Student: The target is N-acetylmuramic acid 6-phosphate etherase from Actinomycetes, possibly just one domain of it: MPIIYIDGPPGLSQSAKKELVQEVTRAADEAYHVPDVRIWLRETPAADYAQDGVLGAQVRPIATLEAPELSSIETKRRLVARIDAALTAAYDGHADTGSNMVFLNGYPLTQVGFAGRMQSDVPEMVELARQLAG

The starting binder is a nanobody, numbered sequentially along its chain: QVQLVESGGGLVQAGGTLKLSCAASGSIASMSALAWYRQAPGKQRELVASIFRGDLTLYADSVKGRFTISKDNAENTLYLRMNSLKPEDTAVYYCKALLMSGDIFLEYWGQGTQVTVSS

Structure prediction before any mutation:
């Protein structure tokens, strides 16, 4: 259940969006192994983006991941690098990709439900989360 | 609707080997997780082994190093190879498939196959 928000400017072609979500999905699958990867592409025009109190700056893309905690710093490094590269490839010419941000927000299974089922009640997910956390 | 049918159980002496099969009536490649559970008399059903996306396999501590879970997506079959069997492995073994995608949360269970390990 990795939930991924990608904030960037408008203007990507549909093929660029497809490539971005496919690469981000592959990166998440290889890091988490959990089912049901969801990605929101959220578009923010420069007129609605502010940098250090200045409205209208060139947009700097962000990826925010909500998923079970990863314990391996090496896995985190590969995931961050791979998502950063995907953002750079997709938004080149559309945004300031020199300072992409990638947030890895870990959640415990006692704080996530899926289709009305608390995920701490799914033994396979509990064992997977335990393995991911080390 | 996916149906799961286990086979390959039986009576075996301690130290022996068995290979369980679980035939699915539909695609197992689309499942979020595939697993083997077991239930000994008077005990709760417990997770034995599982396969996740990217073919990550996990095992209960009590079977680690002795059991191997595997699958064949083309044949829609899940396997459990059990080596170095102990009397404590005596149980009914169940196959499970878990689908978690979008608004779907479905658990499919087999009927079970008996494994009996004699000393």
């Amino acid at each position: 259940m990795p939930i991924i928000y990608i904030d960037g400017p408008p203007g990507l072609s549909q093929s660029a969006k497809k490539e971005l979500v496919q690469e981000v999905t592959r990166a998440a699958d290889e890091a988490y192994h959990v089912p049901d990867v969801r990605i929101w592409l959220r578009e923010t025009p420069a007129a609605d983006y502010a940098q250090d109190g200045v409205l209208g700056a060139q947009v700097r893309p962000i990826a925010t991941l909500e998923a079970p905690e990863l314990s391996s710093i090496e896995t985190k490094r590969r995931l961050v690098a791979r998502i950063d590269a995907a953002l750079t490839a997709a938004y080149d010419g559309h945004a300031d990709t020199g300072s992409n941000m990638v947030f890895l927000n870990g959640y415990p299974l006692t704080q996530v439900g899926f289709a009305g089922r608390m995920q701490s009640d799914v033994p396979e997910m509990v064992e997977l989360a335990r393995q991911l956390a080390g | 609707q996916v149906q799961l049918v286990e086979s390959g159980g039986g009576l075996v002496q301690a130290g022996g080997t068995l290979k369980l099969s679980c035939a699915a009536s539909g695609s197992i490649a689309s499942m979020s997780a595939l697993a083997w559970y077991r239930q000994a008399p008077g005990k709760q059903r417990e997770l034995v082994a599982s396969i996740f996306r990217g073919d990550l396999t996990l095992y209960a501590d009590s079977v680690k190093g002795r059991f191997t879970i595997s699958k064949d997506n083309a044949e829609n079959t899940l396997y459990l190879r059990m080596n170095s069997l102990k009397p404590e492995d005596t149980a009914v073994y169940y196959c499970k498939a878990l689908l978690m995608s979008g608004d779907i949360f479905l658990e499919y269970w087999g009927q079970g196959t008996q494994v009996t390990v004699s000393s």

Where do they meet?

Tutor: All the structures here are computed, so every effect on binding is a prediction and none is a measurement. The site includes the target's helical stretch from Pro123 to Leu132, loop residues such as His33, Pro35, Phe114 and Arg117, and nearby Asp29. The binder's Tyr37 and Lys96 make polar contacts with the target's Glu124. Its CDR2 lies against the helix and His33, while CDR3 reaches Phe114 and Arg117.

Student: The starting binder is our working design, then. What happens with Gly102→Tyr and Phe105→Leu, both in CDR3?

Tutor: The pair is expected to hurt. The binder's Gly102 makes backbone hydrogen bonds to the target's Asp36 and Arg38, whereas tyrosine only grazes Arg38 and Phe114. Leu105 keeps the old ring's contacts with the target's Phe114 and Arg117 but misses Val122, perhaps because it is smaller. Neither edit is kept.

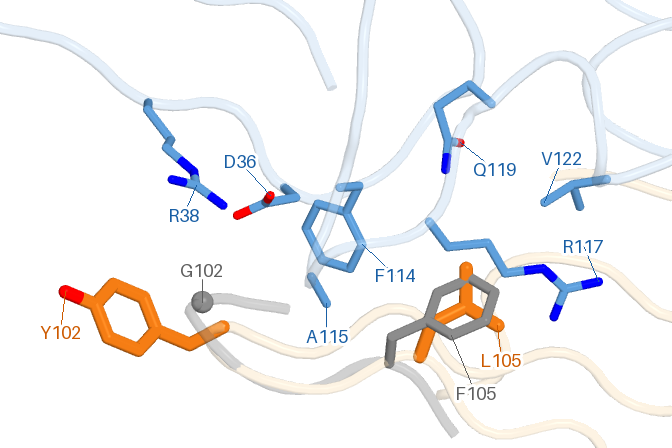
Phe105→Leu and Gly102→Tyr near Asp36, Arg38, Phe114 and Val122, with old side chains gray, new ones orange and target residues blue. The close-ups each come from a single predicted structure, whose polar contacts are dashed; the text follows the consensus of the predictions, so the two can differ.

Student: What about Phe52→Ile in CDR2 with Leu98→Pro in CDR3?

Tutor: That candidate comes out behind in the prediction. The binder's Phe52 covers the target's Glu124, Met125 and Leu128; isoleucine retains only Leu128 and picks up His33. Pro98 gives up leucine's faint contacts, and the binder's Gly102 loses its hydrogen bonds. Proline restricts the backbone and may reshape the loop, though either edit could be responsible.

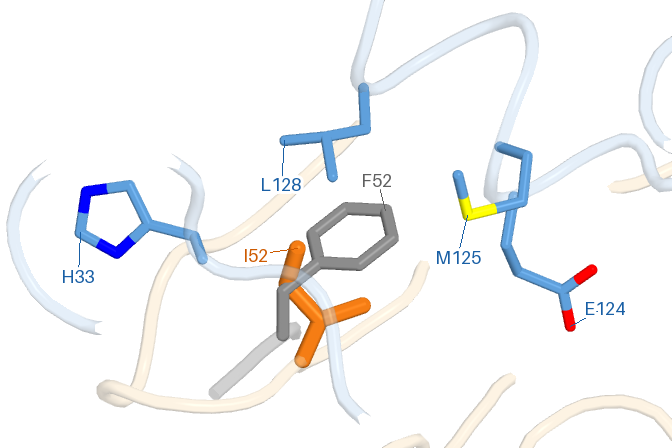
Phe52→Ile beside the target's His33, Glu124, Met125 and Leu128.

Student: And Gly102→Asp with Glu107→Gly, in CDR3?

Tutor: The predicted effect is negative. Asp102 loses the backbone hydrogen bonds to the target's Asp36 and Arg38, as tyrosine does, which suggests that a side chain fits poorly here. Gly107 has no charge to sustain the salt bridge with the target's Arg117. The working design stays as it is.

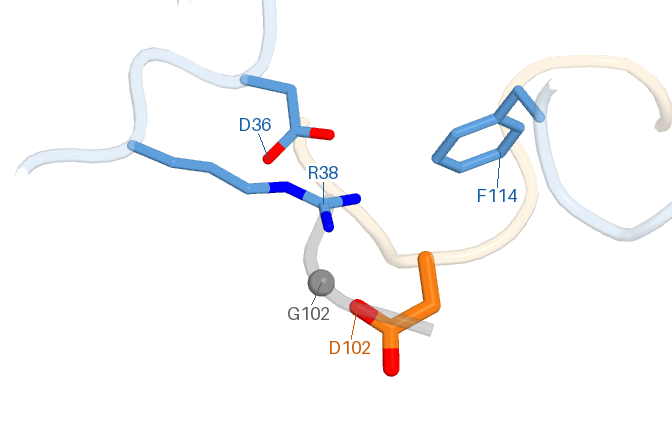
Gly102→Asp with the target's Asp36, Arg38 and Phe114.

Student: How does Gly54→Leu in CDR2 fare alongside Leu98→Arg?

Tutor: It is predicted to be very harmful. Originally the binder's Gly54 just brushes the target's His33, and Leu98 brushes Val122 and Met125. The candidate cannot be placed reliably, so there are no new contacts to explain the result. A charge beside those nonpolar residues might be costly, but that is conjecture.

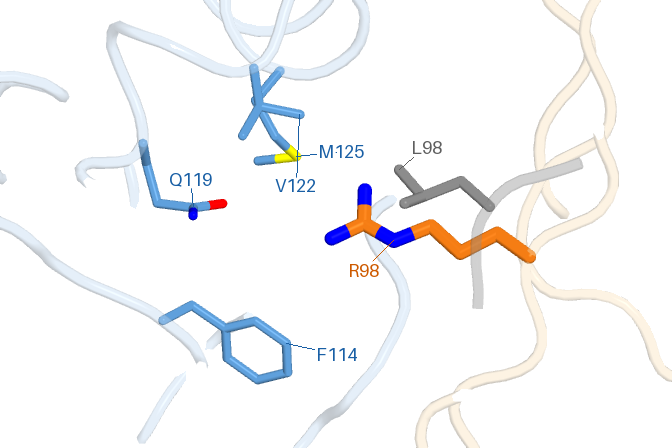
Leu98→Arg with the target's Phe114, Gln119, Val122 and Met125.

Student: Suppose we combine Ala33→Glu in CDR1 with Ser50→Ala and Phe52→Trp in CDR2?

Tutor: That falls far behind in the prediction, again without a trustworthy arrangement of the complex. In the working design, all three positions lie near the target's Glu124. Glutamate could repel it and tryptophan could crowd the helix, but their effects cannot be separated.

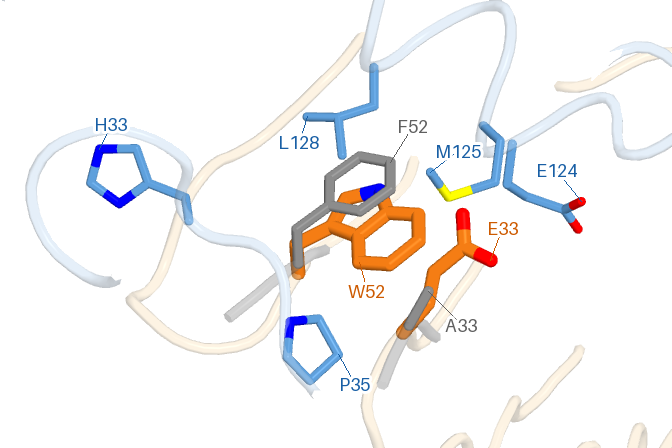
Phe52→Trp and Ala33→Glu near the target's His33, Glu124, Met125 and Leu128.

Student: What do Leu58→Phe in CDR2 and Leu98→Phe do?

Tutor: They are expected to hurt. The binder's Leu58 rests against the target's Glu127, Leu128 and Gln131, while Leu98 makes only light contact. Rigid rings may fit less easily, but the candidate's position is too uncertain to tell. Both leucines stay.

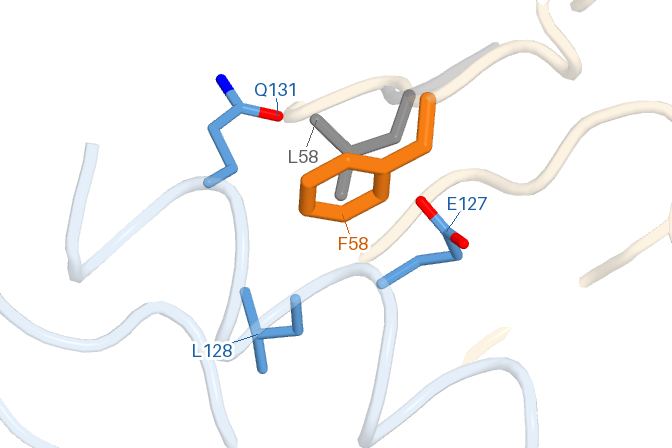
Leu58→Phe beside the target's Glu127, Leu128 and Gln131.

Student: How about Phe52→Tyr with Met100→Tyr in CDR3?

Tutor: This candidate comes out ahead in the prediction and becomes the working design. Tyr52 keeps phenylalanine's contacts and adds a hydrogen bond to the backbone of the target's Glu124. Tyr100 preserves methionine's contacts with the target's Met1, Pro35 and Phe114, reaches Met125, and hydrogen-bonds to Gln119. Tyrosine plausibly suits both spots because it offers a ring for packing and a hydroxyl for a polar neighbor.

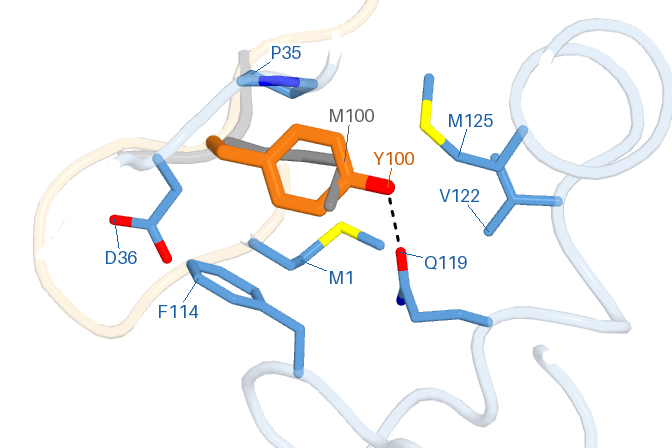
Met100→Tyr among the target's Met1, Pro35, Phe114, Gln119 and Met125.

Student: From there, what follows from Tyr52→Lys and Arg53→Lys in CDR2?

Tutor: The predicted effect is strongly negative. The edits remove the ring lying on the target's helix and replace an arginine that touches the target's Pro35 and makes a backbone hydrogen bond to His33. No dependable pose emerges. Flexible, charged lysine may be a poor cover for the target's Met125 and Leu128, and we keep neither edit.

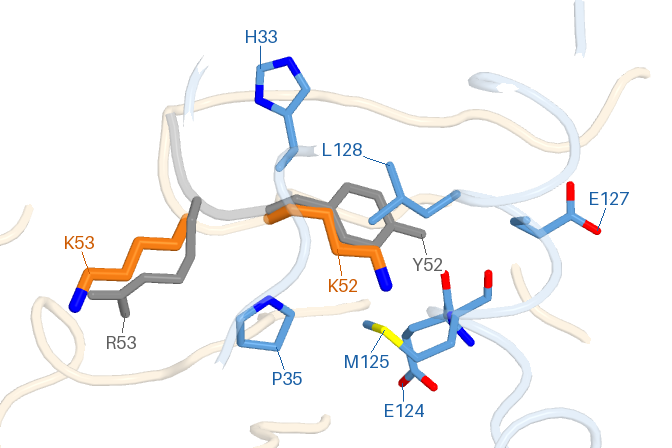
Tyr52→Lys and Arg53→Lys, laid onto the earlier design's pose, near the target's His33, Pro35, Glu124 and Leu128.

Student: And Ser32→Trp in CDR1 with Gly54→Thr?

Tutor: Those are expected to help, and both are carried forward. The binder's Ser32 touches just the target's Pro35. Tryptophan spans Val34, Pro35, Val122, Glu124 and Met125, and hydrogen-bonds to the backbone of His33. Thr54 turns glycine's glancing contact with His33 into packing and a hydrogen bond. Elsewhere, the binder's Tyr59 gains a backbone hydrogen bond to the target's Gln131, and its Asp61 a salt bridge with Arg130. Some contacts go, but the broad ring and small polar side chain together seem to fill the space better.

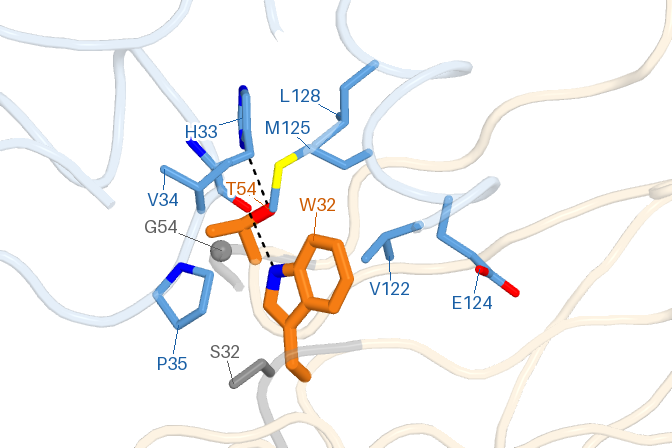
Ser32→Trp and Gly54→Thr around the target's His33, Val34, Pro35 and Met125.

Student: What comes of Asp55→Gly in CDR2, with Ile104→Gly and Phe105→Tyr in CDR3?

Tutor: The candidate is superior by the score, so it is the new working design. Position 55 has no stable target contact either way, and 104 only skims the target's Phe114 and Ala115. The ring at 105, by now against the target's Pro35, Val122 and Met125, shifts as tyrosine to Phe114, Arg117 and Val122. The glycines might let the loops settle differently, but the contacts don't single out a cause.

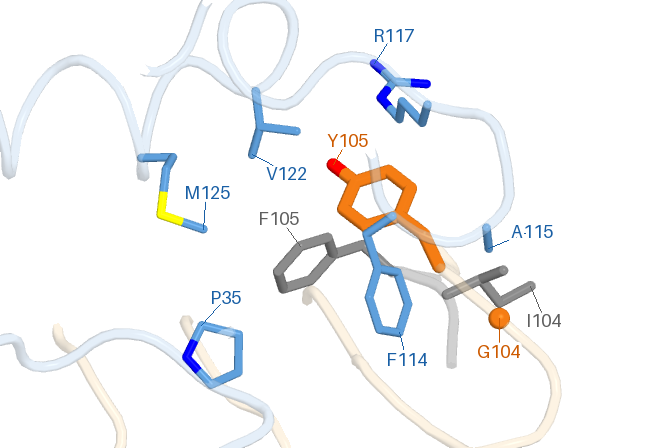
Phe105→Tyr and Ile104→Gly near the target's Phe114, Ala115, Arg117 and Val122.

Student: What if we make Trp32→Tyr, Tyr52→Trp and Gly104→Asp?

Tutor: That is expected to hurt badly. Tyr32 touches the target's Pro35 and Phe114 but loses tryptophan's hydrogen bond to His33 and its reach to Val34, Glu124 and Met125. Trp52 still lies on the helix, without tyrosine's bond to the Glu124 backbone. Asp104 hardly meets the target. These aromatic rings appear not to be interchangeable, perhaps because their hydrogen-bond donors sit in different places.

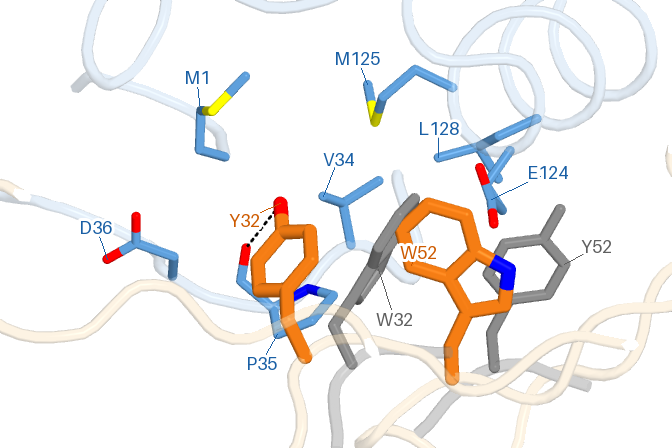
Trp32→Tyr and Tyr52→Trp with the target's Val34, Pro35, Glu124, Met125 and Leu128.

Student: How do Leu98→Asp and Tyr105→Trp compare with the working design?

Tutor: They come out behind in the prediction. The binder's Leu98 now leans on the target's Glu124, so aspartate puts one negative charge beside another, a likely penalty. Trp105 keeps the target's Arg117 and Val122 but loses Phe114. Both edits are dropped.

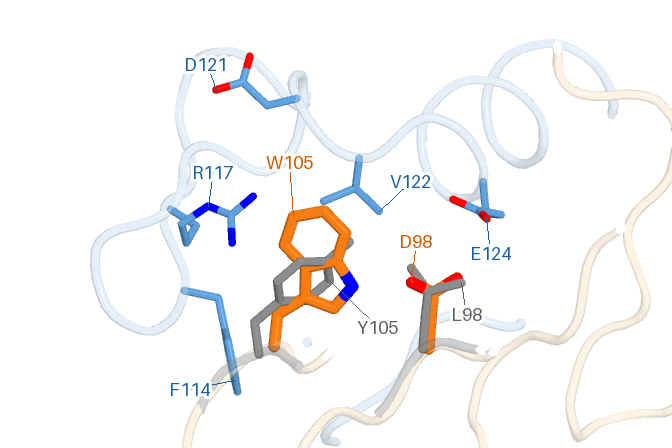
Tyr105→Trp and Leu98→Asp near the target's Phe114, Arg117, Val122 and Glu124.

Student: And Leu56→Thr in CDR2 with Tyr100→Lys?

Tutor: The predicted effect is large and negative. Thr56 still meets the target's His33 but lacks leucine's contact with Leu132. Lys100 keeps only Phe114 from tyrosine's partners and brings positive charge near the target's Arg38. The binder's Trp32 also loses its hydrogen bond and some packing, so the disturbance seems to spread.

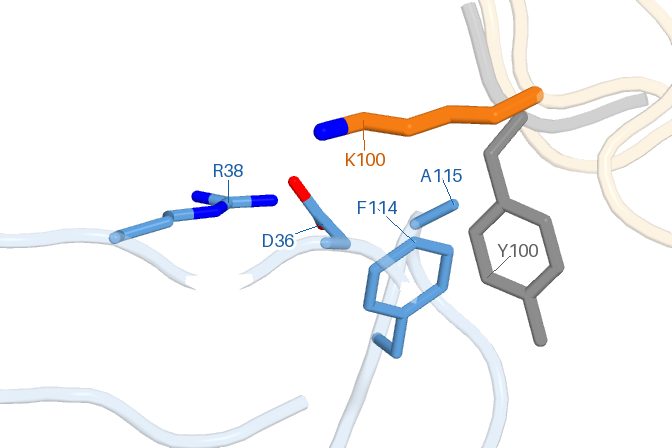
Tyr100→Lys, with the old binder laid onto the new pose, near the target's Asp36, Arg38 and Phe114.

Student: What about Thr54→Asp with Tyr100→Met?

Tutor: This candidate is inferior by the score. Asp54 keeps the hydrogen bond to the target's His33 but loses threonine's contact with Asp29. Met100 still touches the target's Met1, Pro35 and Phe114, yet no longer engages Gln119. That fits a role for tyrosine's hydroxyl, though the acid at 54 may also contribute.

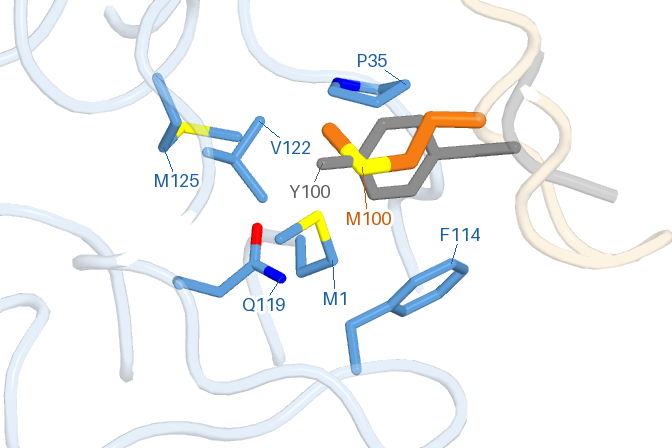
Tyr100→Met among the target's Met1, Pro35, Phe114 and Gln119.

Student: What happens with Thr54→Gly and Tyr105→Phe?

Tutor: They are predicted to be harmful. Gly54 gives up threonine's contacts with the target's Asp29 and His33, while Phe105 has the same partners as tyrosine. The binder's Tyr59 also loses its bond to the target's Gln131. The contacts point toward position 54, without isolating it.

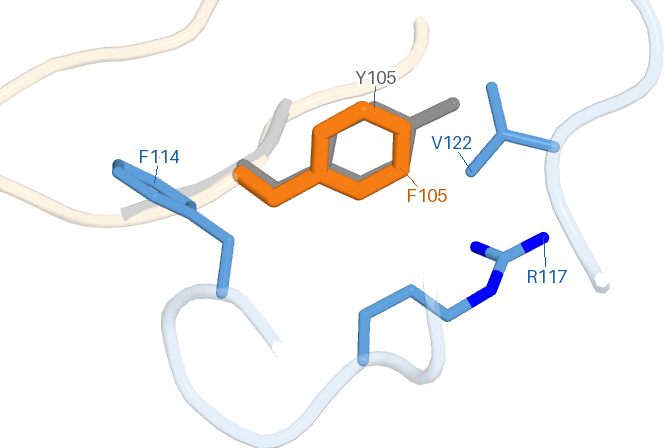
Tyr105→Phe against the target's Phe114, Arg117 and Val122.

Student: And Thr54→Glu with Tyr105→Phe?

Tutor: That is expected to hurt as well. Glu54 loses the hydrogen bond to the target's His33 and sits near the like charge of Asp29, and the binder's Leu56 and Tyr59 each lose a contact. Phe105 again keeps its partners, but since this candidate and the previous one both lack its hydroxyl, that loss may matter too.

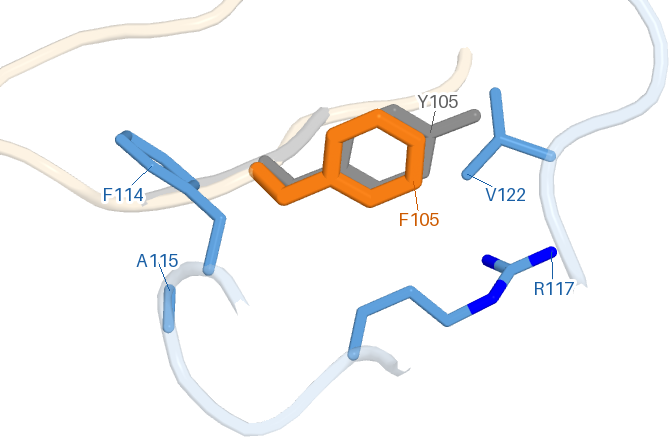
Tyr105→Phe with the target's Phe114, Ala115, Arg117 and Val122.

Student: Which design is best overall?

Tutor: The working design, which carries Ser32→Trp, Phe52→Tyr, Gly54→Thr, Asp55→Gly, Met100→Tyr, Ile104→Gly and Phe105→Tyr. It is far ahead of the start in the prediction, with a confidently modeled interface: QVQLVESGGGLVQAGGTLKLSCAASGSIASMWALAWYRQAPGKQRELVASIYRTGLTLYADSVKGRFTISKDNAENTLYLRMNSLKPEDTAVYYCKALLYSGDGYLEYWGQGTQVTVSS

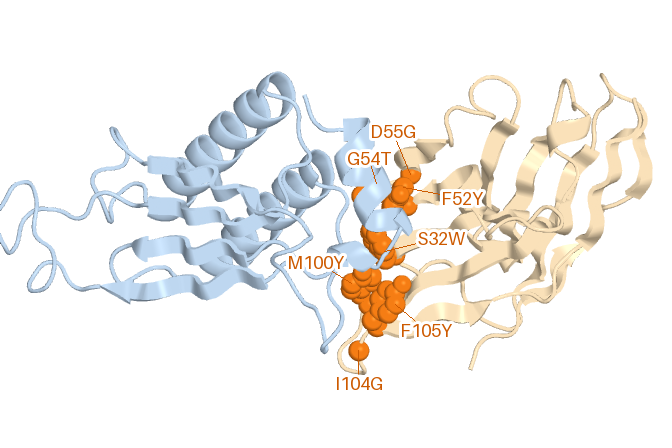
The whole final complex, with the target pale blue, the binder pale orange and side chains that differ from the start as orange spheres.

Student: So what does this target want from a binder?

Tutor: The predictions favor aromatic side chains that pack and hydrogen-bond at once: Trp32 by the target's His33 and Pro35, Tyr52 at its Glu124 and Leu128, and Tyr100 between its Pro35, Phe114 and Gln119. They also favor small, neutral, polar Thr54 beside the target's His33, and Tyr105 against its Phe114, Arg117 and Val122.

Around these, the favored binder keeps leucines at 47, 56, 58 and 98 along the helix, and glycine at 102. Its Tyr37 and Lys96 meet the target's Glu124, while its Asp61 and Glu107 pair with the target's Arg130 and Arg117.

The predictions argue against acids near the target's Asp29 or Glu124, lysine near its Arg38, and exchanging the favored rings for others on size alone. Since the edits come in groups, the support is firmer for these combinations than for any single residue.